Shaping a helical minibinder against a DUF4847 protein

The starting design was an 82-residue minibinder that laid its first two helices against a DUF4847 domain-containing protein from Bacteroidaceae. Every structure and outcome described here was computed, and none comes from a binding experiment.

Target sequence: MKTIYKYLLIILLFPLIGGCNNEDDIIQILVGKTWKLSYIADESSPTKMYDFWGGNDTARKKSMDALGNTSTYTLVFEGTDLNGVVGGSISGYVTTTNISGKWNANKENSQLTTSDIKANSDGDKYIGTAFITGITNAESYKGSDENNLYIHYKVGQRSYFLAFTPQKSTK

Starting binder: DEEDESPFEIWDRFFDIARAFEKILERSGVKDPEVLLLLQQIINEFASAYYRSNGNPEELRKAFDKFQKKLEKLVEKVLRER

Computed backbone of the complex, before any changes:
């Protein structure tokens, strides 16, 4: 195990050979899909749904019912990689409001930022508020792939992520 | 009659199981961030299946069974590599 771990660490460093690395294609990851929110976590506890409700079981049940609707908490990315400038438009649906804005990415450090994020309301008090905040404060897509989108964000000194899965497209 | 366990109690149990597996892997000396990411992906897949179930007890059971099998395979793979 220790020997294999050492070789795995070395292998992980090989993709850093600059210039010729095309492995992190954020356009292929993000574009052409509708992303559905799966859960939200504190980065220090990534295997636990974050507790927004503080023991208020009625509010929690209402939030989880809304999260269970496959049409809510969705994102769609549109954009291009134009001479290394990666970005475009982002749109989404919360529960009773849409969000819209712009996104930009830098694959060197898995940076994902947003700007001009607009929503008419928070959609709902707990998950909806966190969803809009997470998109507005987005910093990174680290750990994401074609089937798993993680949008990392901060609120004060705490780091969180929104976790999404793609909905199937009928083409 | 209502089932004894609500859909969101099943959700909490699912996360408790995932956290328990994470601790088992840590105690076995597995500290690889890649393994933790794979666990996150299994969690993400279950969450997706949970929503698609829309509260249907049979679909929730299927999602939970699939989650359990994927966790077992992850643990087997990790322990096999020693």
């Amino acid at each position: 195990m220790k020997t294999i771990y050492k070789y795995l660490l070395i292998i992980l460093l090989f993709p850093l050979i600059g210039g010729c690395n095309n492995e992190d294609d954020i356009i292929q990851i993000l574009v052409g899909k509708t992303w559905k929110l799966s859960y939200i976590a504190d980065e220090s506890s990534p295997t636990k749904m974050y507790d927004f409700w503080g023991g208020n079981d009625t509010a929690r049940k209402k939030s989880m019912d809304a999260l269970g609707n496959t049409s809510t908490y969705t994102l769609v990315f549109e954009g291009t990689d134009l001479n290394g400038v990666v970005g475009g438009s982002i749109s989404g649906y919360v529960t009773t409001t849409n969000i819209s804005g712009k996104w930009n990415a830098n694959k060197e450090n898995s940076q994902l930022t947003t700007s001009d994020i607009k929503a008419n309301s928070d959609g709902d008090k707990y998950i909806g508020t966190a969803f809009i905040t997470g998109i507005t404060n987005a910093e990174s897509y680290k750990g994401s792939d074609e089937n798993n989108l993680y949008i990392h964000y901060k609120v004060g000194q705490r780091s969180y992520f929104l976790a999404f899965t793609p909905q199937k497209s009928t083409k | 009659d209502e089932e004894d366990e609500s859909p969101f109690e099943i959700w909490d149990r699912f996360f408790d199981i995932a956290r328990a597996f994470e601790k088992i892997l840590e105690r076995s000396g597995v500290k690889d961030p890649e393994v933790l990411l794979l666990l996150q992906q299994i969690i993400n897949e279950f969450a997706s299946a949970y929503y698609r179930s829309n509260g249907n007890p049979e679909e929730l059971r299927k999602a939970f069974d699939k989650f359990q099998k994927k966790l077992e395979k992850l643990v087997e793979k990790v322990l096999r590599e020693r």

The binder's first helix rested on a target helix around Met64 and on the loop holding Thr47 and Lys48. Its second helix crossed the target's strands near Ser38, Tyr39 and Tyr150.

The first round tried N44F, in the binder's second helix, and predicted affinity fell. Asn44 had hydrogen-bonded to the target's Ser38, Asn148 and Phe164 backbone. A phenyl ring can make none of these bonds, and the binder adopted a different pose, with the ring against the target's Pro46 and Thr47.

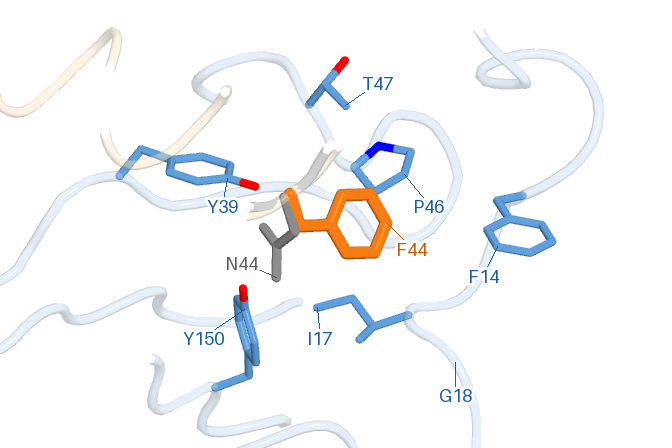
N44F near target Pro46 and Thr47, with the old binder laid onto the new pose; the old side chain is gray, the new one orange and the target blue. Here and below, any dashes link polar atoms that lie close in one sampled model; some don't hold up in repeat predictions, and the text doesn't count them.

N44W, at the same position, was predicted to be severely damaging. The binder could not be placed with confidence. Tryptophan is probably too bulky for this polar site, and its ring NH cannot stand in for an amide that both donates and accepts hydrogen bonds.

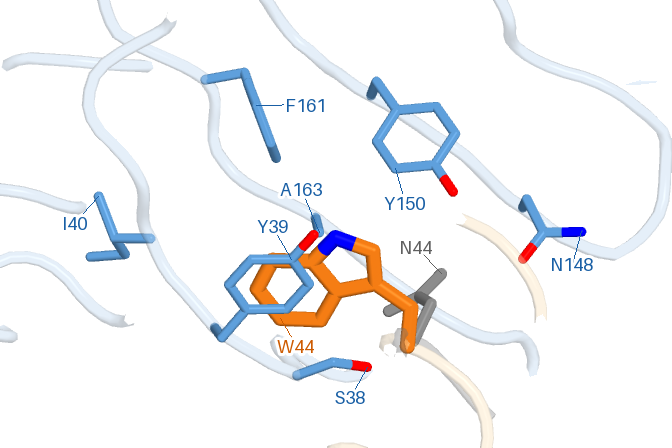
N44W laid onto the earlier pose, among target Ser38, Asn148 and Tyr150.

Pairing F8W in the first helix with Q40W in the second reduced predicted binding. Trp8 kept the old contacts with the target's Lys61 and Met64, reached Arg60 and hydrogen-bonded to Asp65. Trp40 added the target's His152 to Pro46, Tyr150 and Phe161. These richer contacts do not explain the loss, and neither substitution can be singled out.

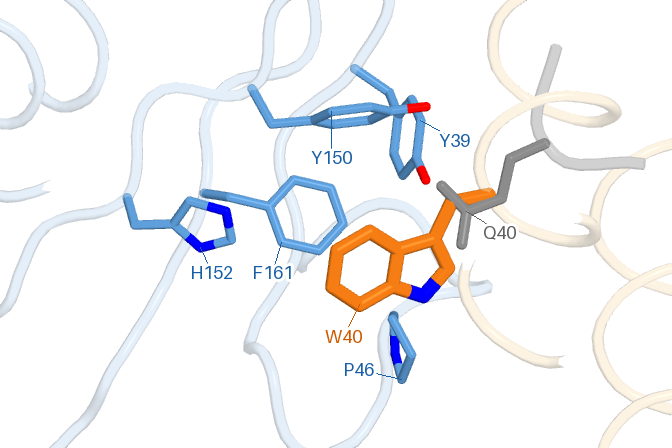
Q40W beside target Pro46, Tyr150, His152 and Phe161.

R19V with Q40H had a strongly negative predicted effect. Valine removed a positive charge from beside the target's Lys48 but only grazed that loop. His40 stayed against the target's Pro46 while losing the packing with Tyr150 and Phe161, and the binder's Leu39 and Asn44 lost contact with the target's Thr47 and Thr165, respectively. The looser fit may have outweighed any relief of charge repulsion.

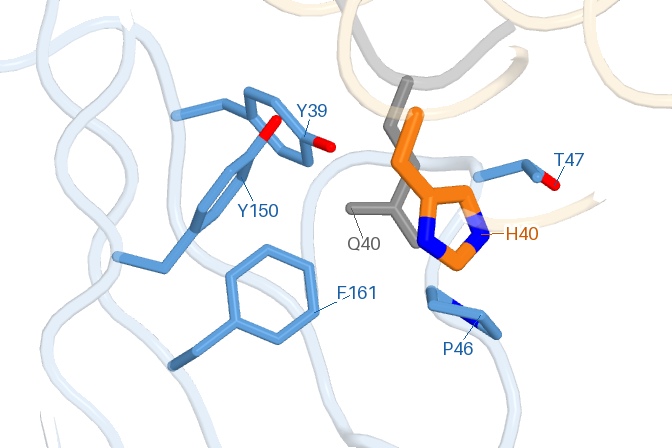
Q40H with target Pro46, Tyr150 and Phe161.

With Y51E, predicted affinity dropped sharply. The binder's Tyr51, late in the second helix, had lain against the target's Lys36, Ser38, Leu67 and Gly68 and hydrogen-bonded to the Ser38 backbone. No reliable pose emerged with glutamate, which suggests that a charge complementary to Lys36 could not replace the broad aromatic ring.

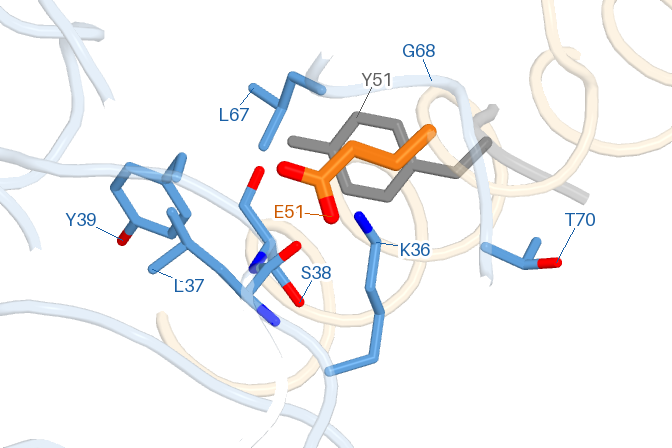
Y51E laid onto the earlier pose, near target Lys36, Ser38, Leu67 and Gly68.

The next round, L37T in the second helix, was predicted to be deleterious. Leucine had covered the target's Gly143, and the shorter threonine made no lasting contact, probably lacking the reach. The binder's Tyr51 also switched its hydrogen bond from the target's Ser38 backbone to Thr165.

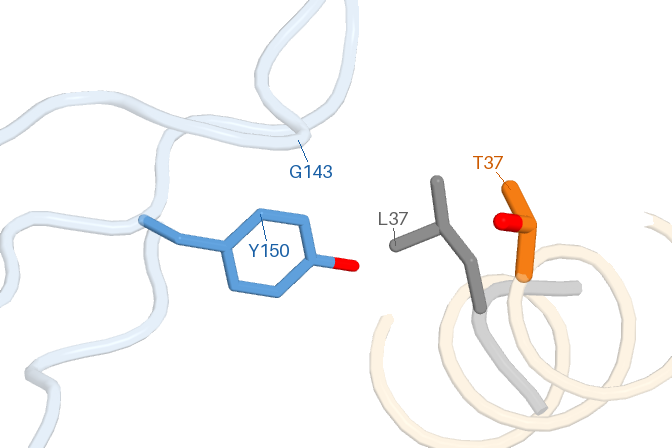
L37T opposite target Gly143 and Tyr150.

N44S lowered predicted affinity. Serine kept the hydrogen bond to the target's Ser38 and touched Tyr39, but lost the bonds to Asn148 and Phe164. The pose shifted, bringing the binder's Leu37 and Gln41 against the target's Tyr150 and breaking the bond from binder Arg52 to the target's Pro166 backbone. A small polar residue seemed to do only part of asparagine's job.

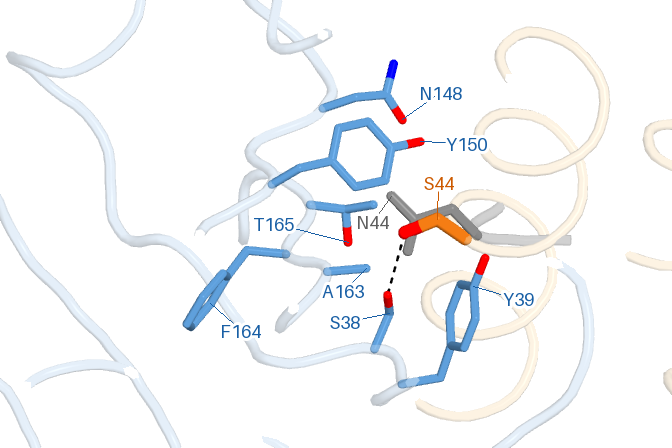
N44S among target Ser38, Tyr39, Asn148 and Phe164.

The predicted effect of Y51D was strongly negative. As with glutamate, the complex could not be modelled confidently. Both acids remove the tyrosine ring and bring a charge toward the target's Leu67 and Gly68, and either change could be responsible.

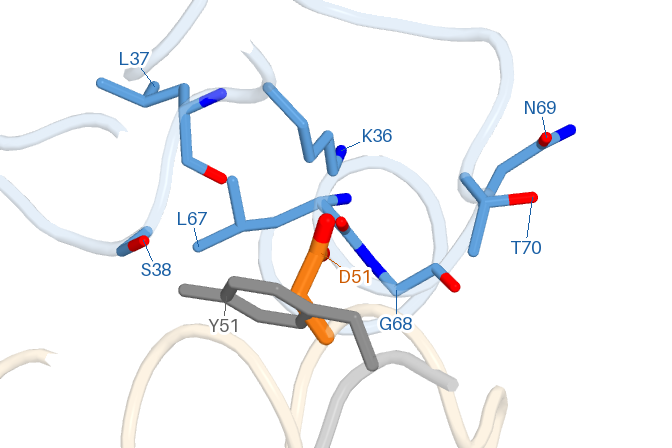
Y51D laid onto the earlier pose, near target Lys36, Leu67 and Gly68.

Combining W11M in the first helix with N44S was predicted to be about neutral, so the starting design remained the best design so far. Met11 lost tryptophan's contact with the target's Met64. Ser44 and the shifted pose behaved much as before, but the binder's Glu45 now hydrogen-bonded to the target's Asn148. Since N44S alone was unfavorable in the predictions, W11M apparently offset it, although the contacts at position 11 do not show how.

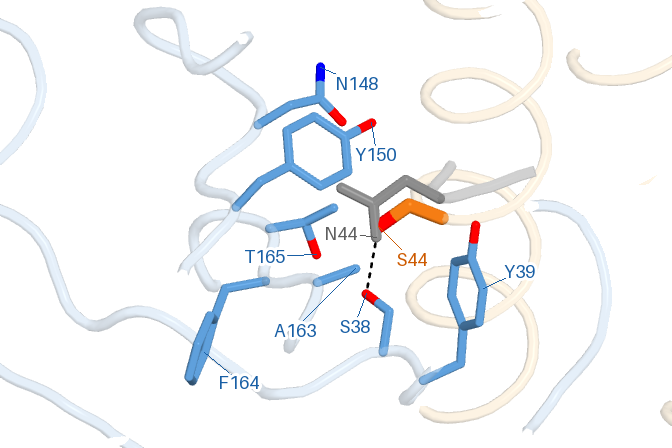
N44S in the W11M variant, with target Ser38, Tyr39 and Asn148.

D12N together with A47R was predicted to be highly damaging. No dependable pose was found. The pair removed the charge behind the first helix's salt bridge to the target's Arg60 and put a long, charged side chain where alanine had fitted against the target's Ser38. Either could account for the result.

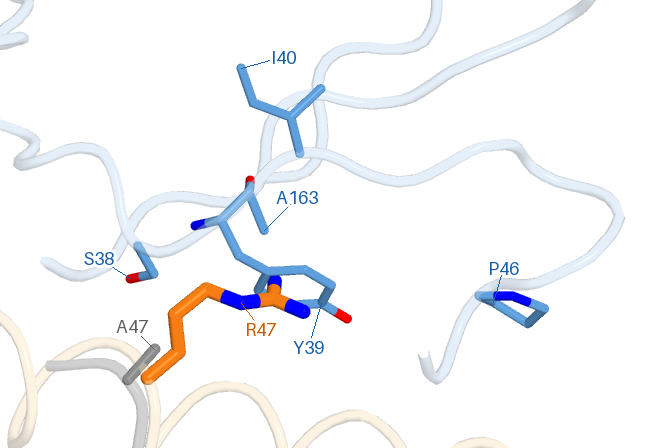
A47R laid onto the earlier pose, beside target Ser38 and Tyr39.

E22F, in the first helix, improved predicted binding and became the best design so far. Glutamate had hydrogen-bonded to the target's Thr47, and phenylalanine gave up that bond while still lying against the threonine. Nonpolar cover may suit this loop better than a charged partner. Elsewhere, the binder's Leu37 gained contact with the target's Tyr150, and Arg52 lost its bond to the target's Pro166.

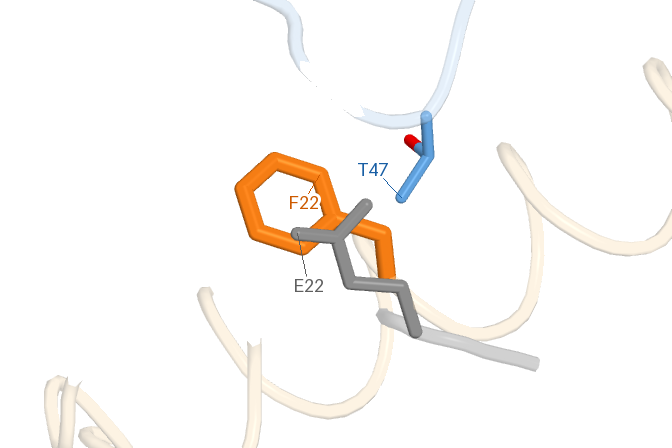
E22F next to target Thr47.

On that background, Q41A and I43V were predicted to be beneficial, and both were carried forward. Ala41 only brushed the target's Asn148 and Tyr150, while Val43 kept isoleucine's contacts with Tyr39 and Thr47. The binder's Phe22 now reached the target's Pro46, Ala47 reached Tyr39, and Tyr50 hydrogen-bonded to the Met64 backbone, though Leu37, Asn44 and Tyr51 of the binder each gave up some packing. Smaller side chains may have let the second helix settle differently, but the credit belongs to the pair.

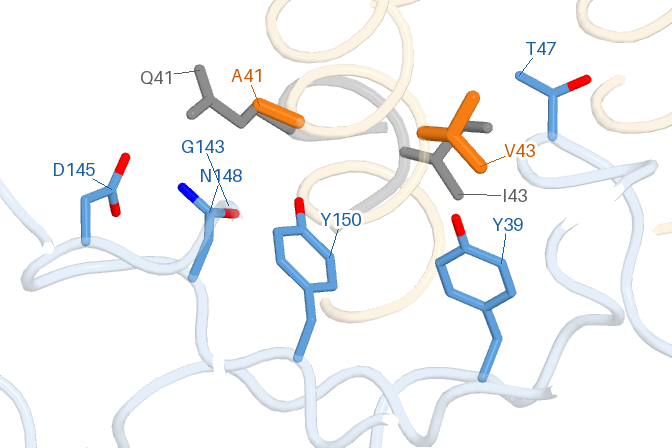
Q41A and I43V with target Tyr39, Thr47, Asn148 and Tyr150.

A47F, made on this new best design so far, greatly reduced predicted binding. Alanine had nestled against the target's Ser38 and Tyr39, and with phenylalanine the binder's placement became uncertain. The helix probably runs too close to the strand here for a large side chain, which would also fit the result of the A47R pair.

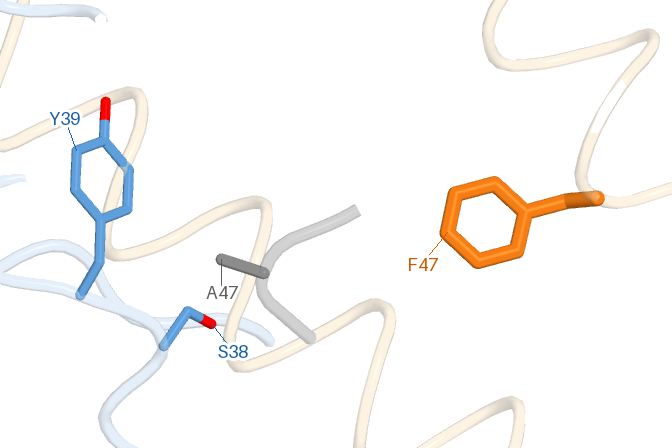
A47F laid onto the earlier pose, against target Ser38 and Tyr39.

A18V with L37H sent predicted affinity steeply down. The binder's Ala18, in the first helix, had only skimmed the target's Thr47, and Leu37 had covered Gly143. Valine is less comfortable in a helix than alanine, and histidine is more polar than leucine, but without a trustworthy pose or separate variants the cause stayed open.

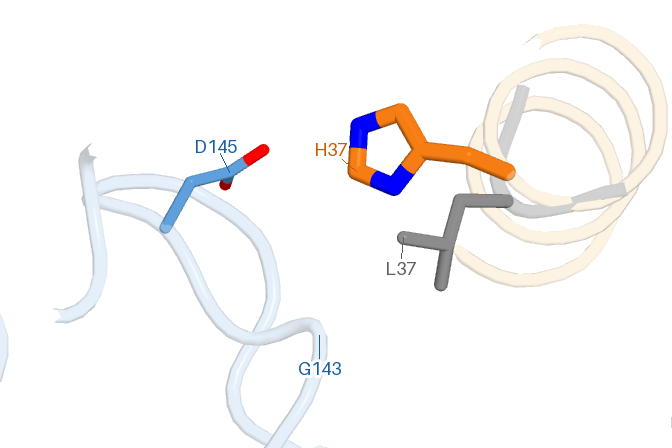
L37H laid onto the earlier pose, near target Gly143 and Asp145.

N44H and Y50L together were predicted to be very deleterious. This variant also lacked a convincing pose. Histidine replaced the amide bonded to the target's Ser38, Asn148 and Phe164, while leucine removed the binder tyrosine that had bonded to the target's Met64 backbone and lain along Met64, Leu67 and Gly68. Either loss could have mattered.

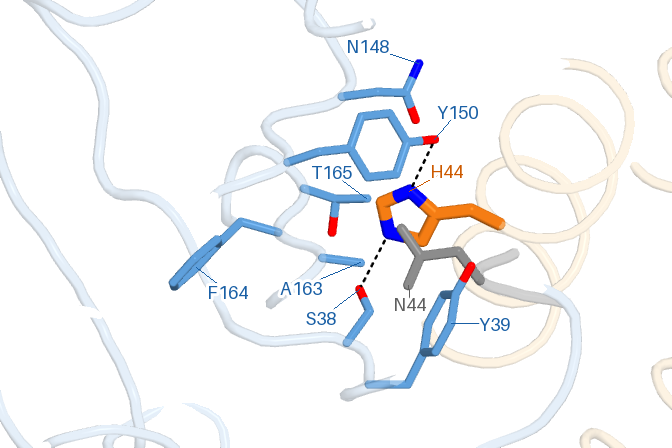
N44H among target Ser38, Asn148, Tyr150 and Phe164.

F8L with P33E was predicted to be advantageous, and both substitutions were kept. Leu8 stayed against the target's Met64 and exchanged Lys61 for Arg60. Glu33, at the start of the second helix, came lightly against the target's Lys142, where proline had made no persistent contact. The binder's Arg19 also gained packing against the target's Lys48. A better fit for leucine or a weak charge attraction could explain the gain, but neither substitution was tested alone.

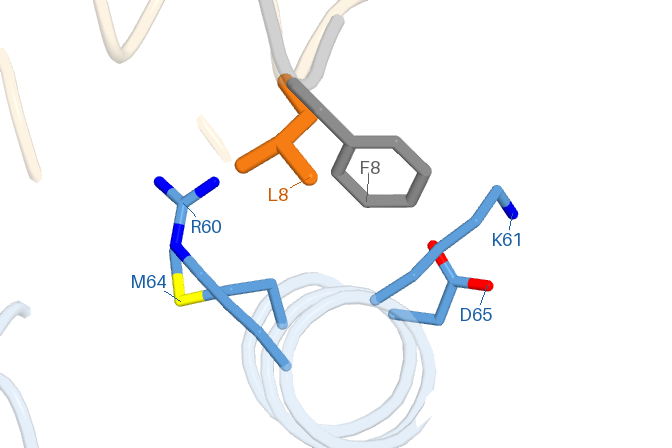
F8L beside target Arg60, Lys61 and Met64.

That variant was the best overall, carrying F8L, E22F, P33E, Q41A and I43V. Its interface was modelled with confidence, and its predicted binding was far better than that of the starting design.

Final binder: DEEDESPLEIWDRFFDIARAFFKILERSGVKDEEVLLLLQAIVNEFASAYYRSNGNPEELRKAFDKFQKKLEKLVEKVLRER

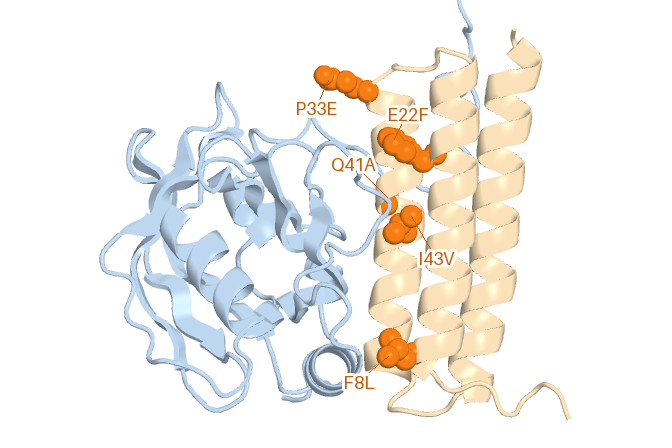
The final complex, with the target pale blue, the binder pale orange and the side chains that differ from the start as orange spheres.

Against this target, the predictions favor a second helix with asparagine at 44 for the polar site formed by the target's Ser38, Asn148 and Phe164, a small residue at 47 over Ser38 and Tyr39, and tyrosine at 51 by Lys36 and Gly68. Leucine suits binder position 37, over the target's Gly143. The binder's Gln40 and Tyr50 also carry the modelled interface, though they were changed only in pairs, and the smaller Ala41 and Val43 were favored together.

On the first helix, the predictions favor phenylalanine at 22 against the target's Pro46 and Thr47, and leucine at 8 by Met64, at least alongside binder Glu33. The best design also retained Phe15 on the target's Thr47 loop and Asp12 paired with Arg60, neither tested alone. The predictions argue against large rings at binder positions 44 and 47, acids at 51 and a short polar residue at 37, and they give no reason to assume that extra contacts alone make a better design.